# Fitting a minibinder to a helical repressor surface

How do you hold on to a surface that mixes oily and charged chemistry? Leucines, alanines and prolines offer nonpolar area to bury, but nearby acids and arginines need either water or a polar partner. That was the problem posed by the biofilm growth-associated repressor from Kiritimatiellales. Every structure and binding outcome here was predicted by computer, and none was measured.

The target sequence, possibly a single domain: MLIPMATKQTECALDKMAPEFVGQAADMLRLLAHPARLRIVDALNSMGELSVHAITEHLDIAQAATSQHLNQMRRVGLVKAERRGKEVWYSIADARPIALLNCLCNCCERNE

The starting 88-residue minibinder: SNGAWAVPIIPIAHRLARVAVAQAQNPGLSRRQKRIAIRAARIFIEIVQDLAREYPDEMNRRSPDMSAEEMLELMDEYSRQVDEADRQ

Co-folded model of the target and the binder:
């Protein structure tokens, strides 16, 4: 698990991460850090489960592009799919990348 | 939550780009470690570039000291530094 020890106020713990941890963070963020994928995660985190059709309408992009992102995210375990009739529904399967991003943000932006 | 962004990724990606670029240029690291840092730096640079181009208003809000245009110029400079490190 890649969790930085972010307790310093003058310099973020990111500055002290070993290259191997920085490489792991890059791999994880590359899978998630895309405008459409962040919006997918935001929608699923807020609403729980959504069909591909609902995700597409929420994002206002082409369904083929939505499906490509979802398939890639499913393949790496970020989301899971469940067929319900003729539609496929998606939900968050692995919240650890989201938790890592939140932890990193708190390290760098904490005022409180 | 209710925003366009569930996680404020912009300041994270920028700082990670800076860290990785510094590691790529660090003579105290092994060749293997520098290769890892070079690859990571290119990933973070690309993330920041994509976000600055697609969401300049969000970039400006999350990085009030630097505009999206200034961020793109910085990422171009980081990319040059990484390319130089990769040649060595």
């Amino acid at each position: 698990m890649l969790i930085p020890m972010a307790t310093k106020q003058t310099e973020c713990a990111l500055d002290k991460m070993a290259p191997e941890f920085v490489g792991q963070a890059a791999d994880m963020l590359r899978l998630l850090a895309h405008p459409a994928r962040l919006r997918i995660v935001d929608a699923l985190n807020s609403m729980g489960e959504l069909s591909v059709h609902a995700i597409t309408e929420h994002l206002d992009i082409a369904q083929a592009a939505t499906s490509q992102h979802l398939n890639q995210m499913r393949r790496v375990g970020l989301v899971k799919a469940e067929r319900r009739g003729k539609e496929v529904w998606y939900s968050i399967a692995d919240a650890r990348p989201i938790a890592l991003l939140n932890c990193l943000c708190n390290c760098c932006e904490r005022n409180e | 939550s209710n925003g366009a962004w569930a996680v404020p990724i912009i300041p994270i990606a920028h700082r990670l780009a800076r860290v990785a670029v510094a590691q790529a240029q660090n003579p105290g690291l092994s060749r293997r470690q520098k290769r890892i840092a070079i690859r990571a730096a290119r990933i973070f640079i690309e993330i920041v570039q994509d976000l600055a181009r697609e969401y300049p208003d969000e970039m400006n809000r999350r990085s009030p000291d630097m505009s999206a245009e200034e961020m793109l110029e910085l990422m171009d400079e980081y990319s040059r530094q990484v390319d130089e490190a990769d040649r060595q």

A script chose the substitutions, applying them to the best design so far, which we will call the template. All substitutions were in the binder, whose first two helices faced the target.

## 1. A6L, Q23E and R62V

We begin with Q23, which hydrogen-bonded to the target's M17 backbone and rested against its P19. Binder A6 grazed target D42, while R62 had no stable partner.

This design ranked far lower, with no reliable bound structure. Glutamate cannot donate a hydrogen bond as glutamine can, but any of the three substitutions could have been responsible.

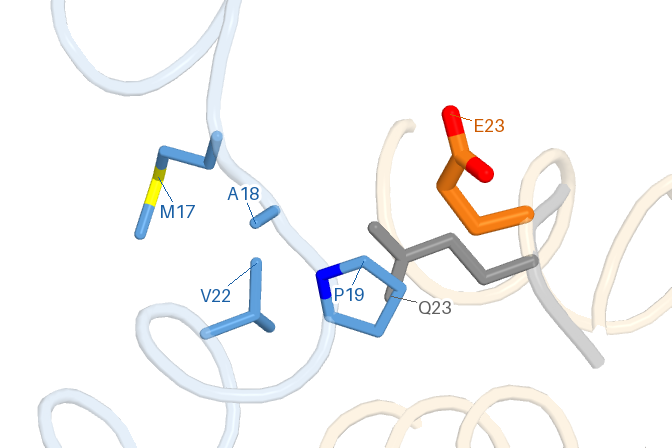
Q23E beside target M17, A18, P19 and V22, with the old side chain gray, the new one orange and target residues blue. The close-ups each come from a single predicted structure, whose polar contacts are dashed; the description keeps to bonds found in a majority of the models.

## 2. N2D, W5Y and Q81L

Near the start of helix 1, W5 leaned on target L38. Binder N2 and Q81 made no lasting contact.

The combination ranked higher and became the template. D2 met target P35 and formed a salt bridge with target R39. Y5 kept the L38 contact, reached R39 and hydrogen-bonded to target D42. Since L81 stayed off the interface, the new polar pairings were the likeliest explanation, though neither was tested alone here.

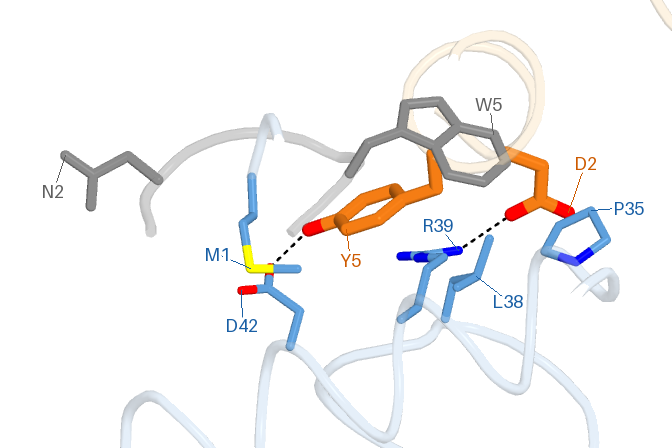
W5Y and N2D with target P35, L38, R39 and D42.

## 3. A4E, I9T and H14Y

Binder I9 sat against the target's L29, A33 and L38; A4 and H14 had no regular partners.

The result ranked lower. T9 only skimmed target A33, L38 and L101, E4 brushed target D42, and Y14 stayed uninvolved. A smaller, polar threonine probably filled the oily patch less well, although placing one acid near another may also have hurt.

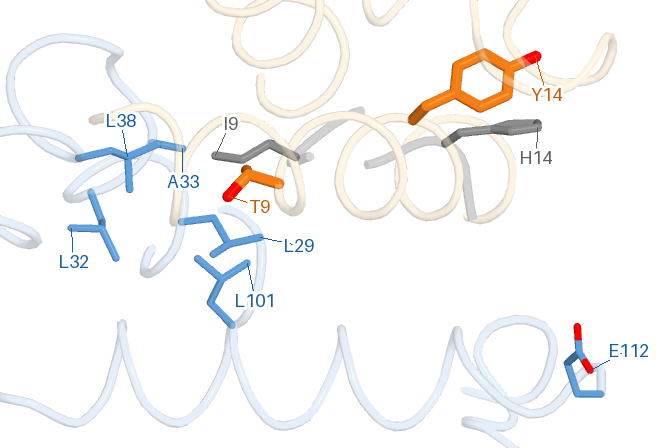
I9T and H14Y with target L29, L32, A33, L38 and L101.

## 4. I12H, Q23H and R32Q

One helical turn along, I12 lay against target L104, C105 and C108. Binder Q23 held the target's M17 backbone, and R32 just reached its E20.

A much lower ranking followed, and the binder could not be placed with confidence. Histidine's polar ring may have suited the nonpolar surroundings of position 12 poorly, but the substitutions could not be separated.

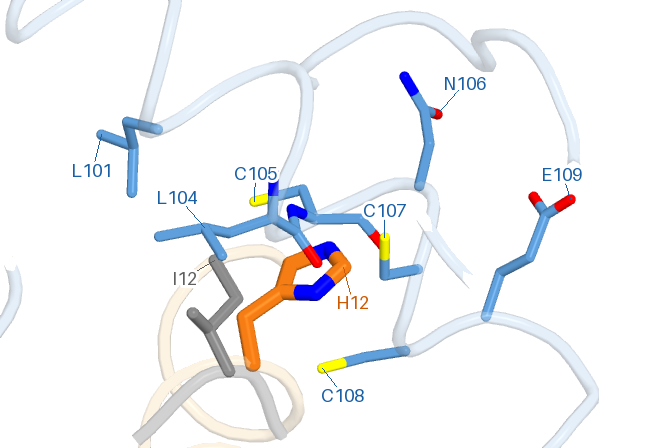
I12H laid onto the template's pose, near target L101, L104, C105 and C108.

## 5. G3N, P8G and I12T

Here I12 again gave up its place against target L104, C105 and C108, while neither G3 nor P8 had been steadily engaged.

The ranking barely moved, and the template stayed. The binder shifted: T12 still touched target L104 and C105, N3 reached target R39, and D2 lost its salt bridge. Binder R15 paired with target D15, so gains may have offset losses.

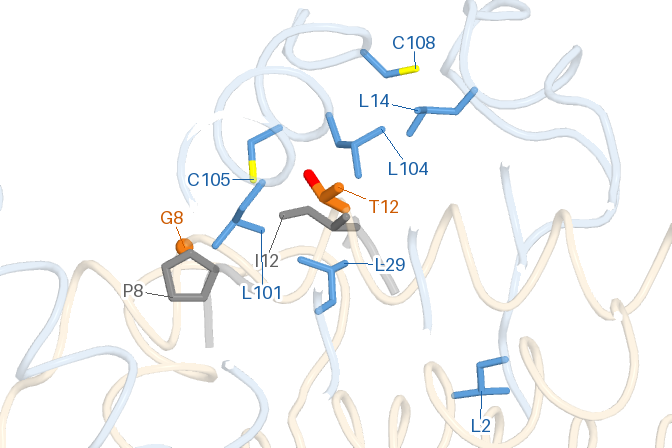
I12T and P8G with target L101, L104, C105 and C108.

## 6. Q23W, I36W and Y55L

Binder Q23 bordered the target's M17 and P19, I36 lay on its E20, and Y55 covered its P35.

This design fell far below the template and yielded no trustworthy complex. Two tryptophans may have been too bulky for this end of the site, though losing the tyrosine could also have mattered.

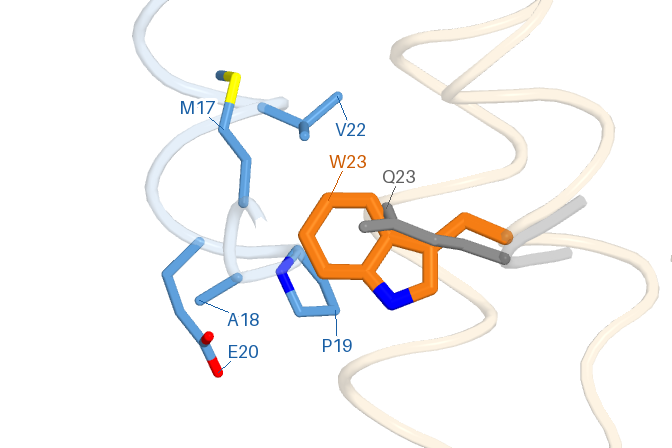
Q23W laid onto the template's pose, beside target M17, P19, E20 and V22.

## 7. S63T

S63 lay in a binder loop, clear of the target.

Threonine left the ranking essentially unchanged and was not kept. It made no contact either, as you might expect of an extra methyl group away from the interface.

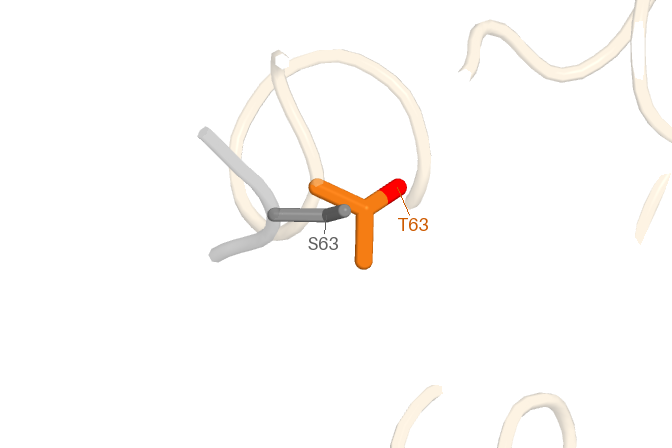
S63T, with no target residue close enough to be drawn.

## 8. P11K

P11, within helix 1, only grazed target C108.

With lysine, the design ranked higher and took over as the template. K11 itself found no steady partner, but binder Y5, I9 and L51 gained contact with target P35, while A6 lost it. Proline lacks the backbone NH that a helix uses for hydrogen bonding, so replacing it plausibly helped the helix present its other side chains.

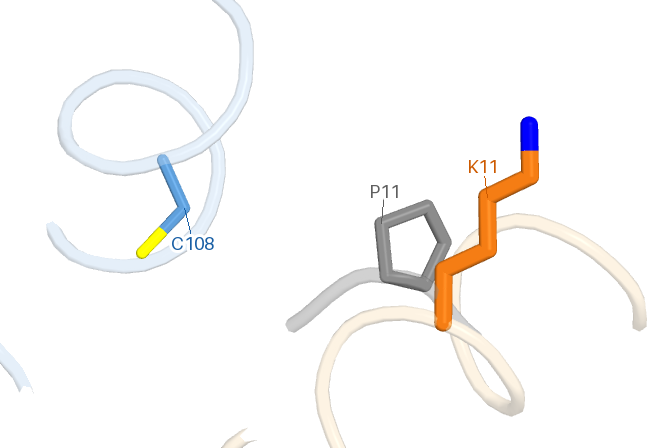
P11K near target C108.

## 9. D2F

Now back to D2, which touched target P35 and paired with target R39.

Phenylalanine ranked far lower. Its ring reached target P35, A36, R39 and I61, yet the salt bridge was gone, and binder Y5 lost its hold on target D42. The added nonpolar contact apparently could not replace those polar pairings.

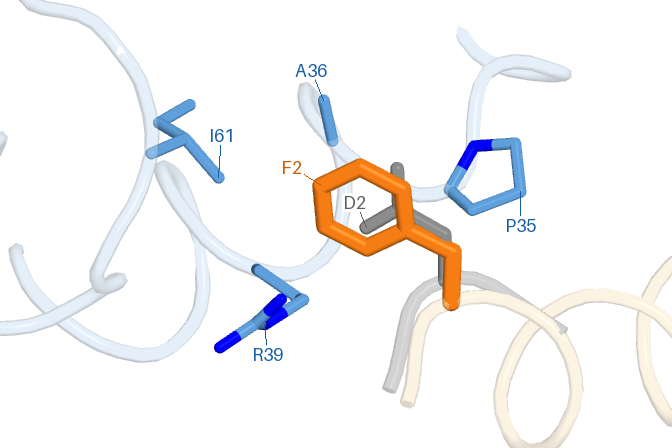
D2F with target P35, A36, R39 and I61.

## 10. I12Y

This time I12, still against target L104, C105 and C108, was replaced on its own.

The design ranked lower. Y12 kept both cysteines but lost L104, suggesting that a long, flat ring fitted this patch less well than a compact side chain.

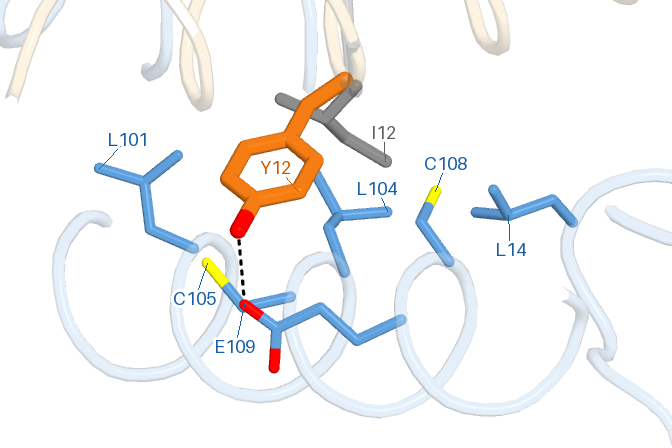
I12Y with target L104, C105, C108 and E109.

## 11. I9A, Q33E and Y55K

Binder I9 now covered target A33, P35 and L38. Q33 touched the target's P19, and Y55 its P35.

Together these substitutions ranked much lower. A9 scarcely reached target L38, K55 disengaged, and E33 put its negative charge near target E20. The binder's D2 salt bridge vanished too. Lost packing and charge repulsion were both plausible causes.

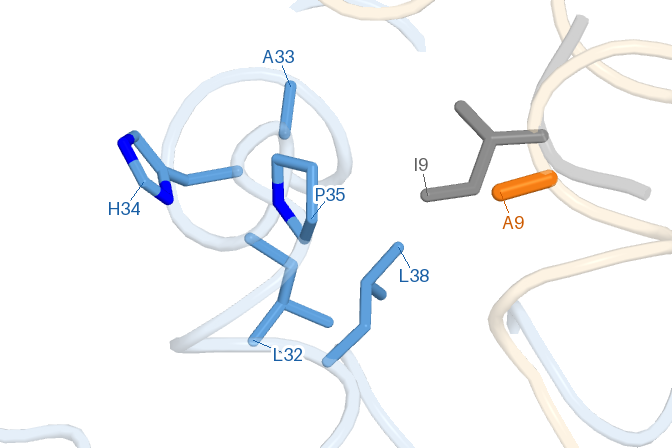
I9A with target A33, H34, P35 and L38.

## 12. D2Y, L16F and L51V

D2 held target P35 and R39, and L51 also touched P35. Binder L16 loosely bordered target L14, M17, A25, L29 and L104.

This set ranked far lower. F16 made firmer contact with most of those neighbours, but V51 fell short of the target, and Y2 lay on target H34, P35 and L38 without a salt bridge. That echoed D2F, although position 2 was not isolated here.

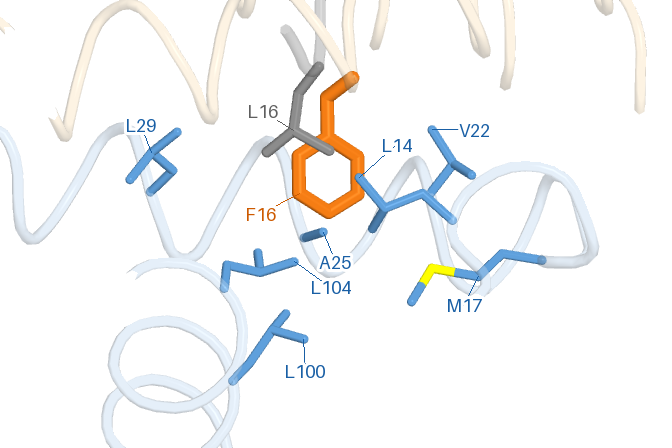
L16F with target L14, M17, A25, L29 and L104.

## 13. R15K, A40Y and F44Y

On helix 2, A40 faced target V22, and F44 spread across target V22, A25, A26 and L29. On helix 1, R15 lay along target L14 and C108.

The ranking dropped steeply, and no dependable binding arrangement emerged. Tyrosine may have crowded position 40 or buried an unpaired hydroxyl at 44; the lysine's share was unknown.

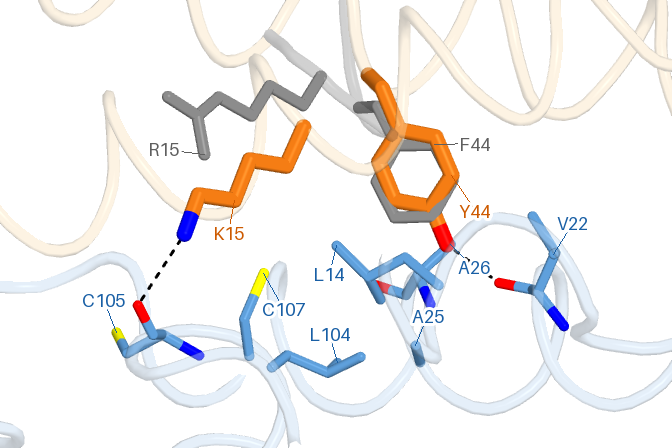
F44Y and R15K with target L14, V22, A25, A26 and L104.

## 14. Q23M

What about changing Q23 alone, with its hydrogen bond to the target's M17 backbone and its contact with P19?

Methionine ranked about level with the template and was not adopted. It lost the hydrogen bond but touched target P19 and V22. That bond therefore seemed dispensable, at least when a flexible side chain of similar size supplied packing instead.

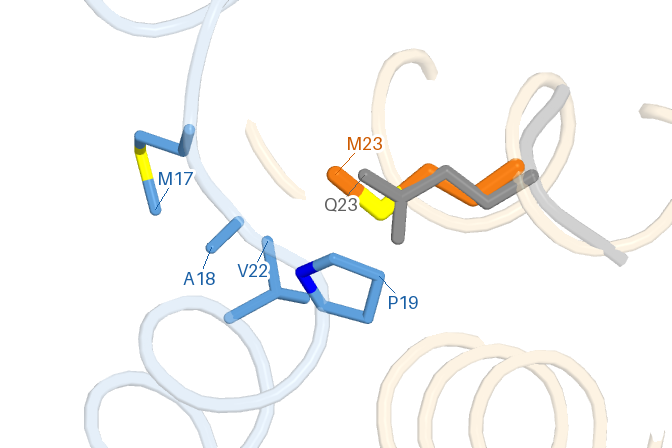
Q23M beside target M17, A18, P19 and V22.

## 15. D2N, Y5W and I12L

D2 paired with target R39, Y5 spanned target P35, L38, R39 and D42, and I12 occupied the patch around target C105.

This design ranked lower. N2 disengaged, W5 touched target A33 and P35 without the D42 hydrogen bond, and L12 exchanged target C105 for L29. The missing polar pairings probably contributed, leaving leucine's own effect unclear.

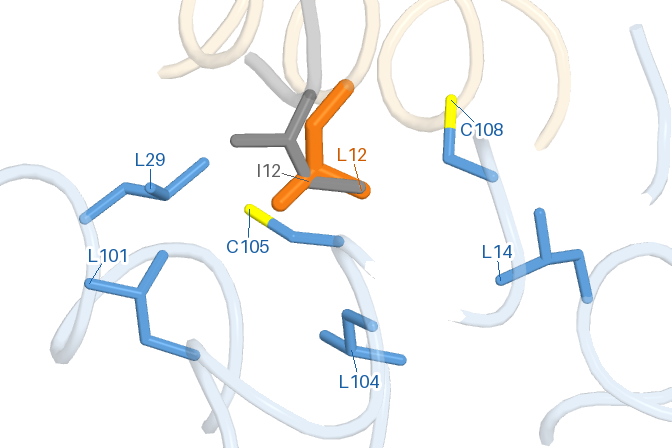
I12L with target L29, L104, C105 and C108.

## 16. R18L

Binder R18 had formed a salt bridge with target D15 in the starting design, but in the template it hardly reached that residue.

Leucine made no real difference to the ranking, so arginine stayed. L18 had no stable contact, suggesting that this marginal position contributed little.

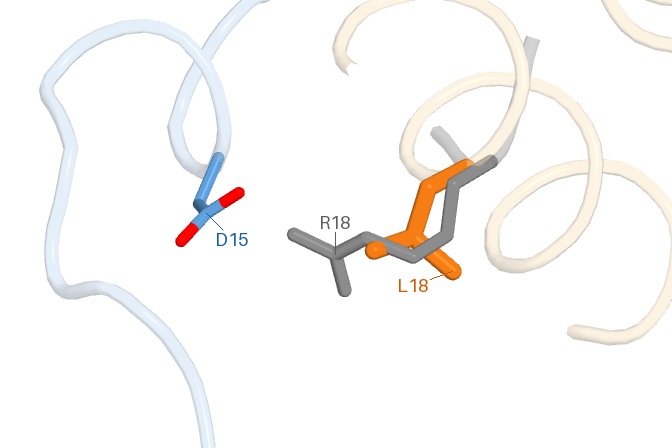
R18L near target D15.

## 17. D2N, Y5W and L81Q

These substitutions reversed those of design 2 while keeping K11. D2 and Y5 had engaged the target from P35 to D42, whereas L81 lay off the interface.

The reversal ranked far lower. N2 lost contact, W5 touched only target P35 and L38, and Q81 remained uninvolved. This supported the value of D2 and Y5 together, though an indirect role for L81 could not be excluded.

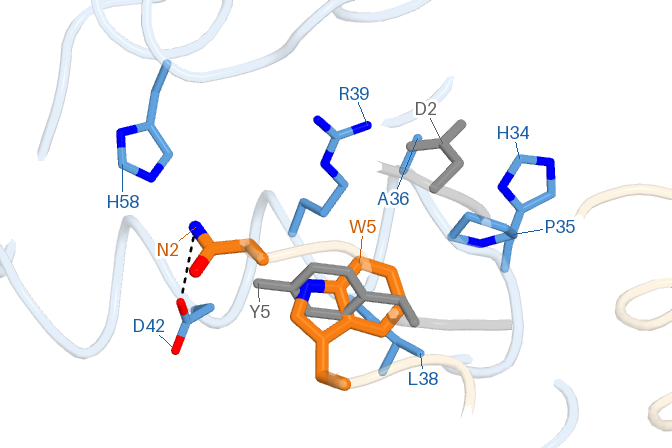
Y5W and D2N with target P35, L38, R39 and D42.

## What this target asked of a binder

The best overall was design 8, carrying N2D, W5Y, P11K and Q81L. It ranked far higher than the start, with a confidently predicted interface.

Its sequence: SDGAYAVPIIKIAHRLARVAVAQAQNPGLSRRQKRIAIRAARIFIEIVQDLAREYPDEMNRRSPDMSAEEMLELMDEYSRLVDEADRQ

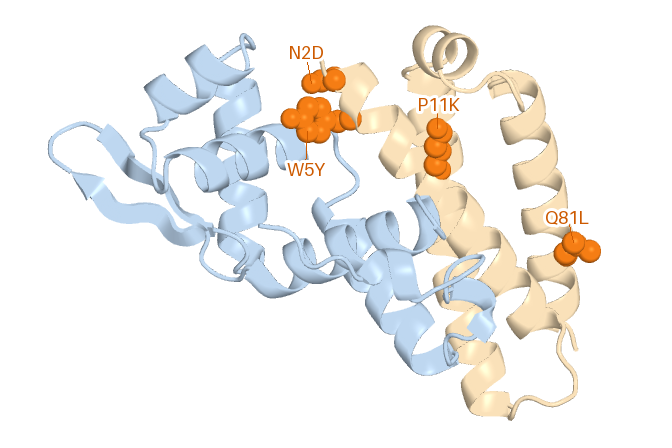
The final complex, with the target pale blue, the binder pale orange and side chains that differ from the start as orange spheres.

So what did the predictions favor? At the start of helix 1, they favored aspartate at binder position 2 for target R39, and tyrosine at 5 to cover target L38 and hydrogen-bond to D42. Further along, they favored isoleucine at 9, lysine over proline at 11, and a compact side chain at 12 against target L104 and C105. Position 23 accepted glutamine or methionine beside target P19.

Helix 2 supplied a nonpolar face, with binder A40, I43, F44 and I47 along the target's V22 to A33 stretch, and L51 and the following loop's Y55 on target P35. Binder R32 and R39 paired with target E20 and D27. None of these positions was varied alone, so their individual needs remained uncertain.

The clearest things to avoid were aromatic rings at binder positions 2 and 12. More tentatively, the predictions argued against shrinking 9 or 51, enlarging 36 or 40, and placing an acid beside target E20.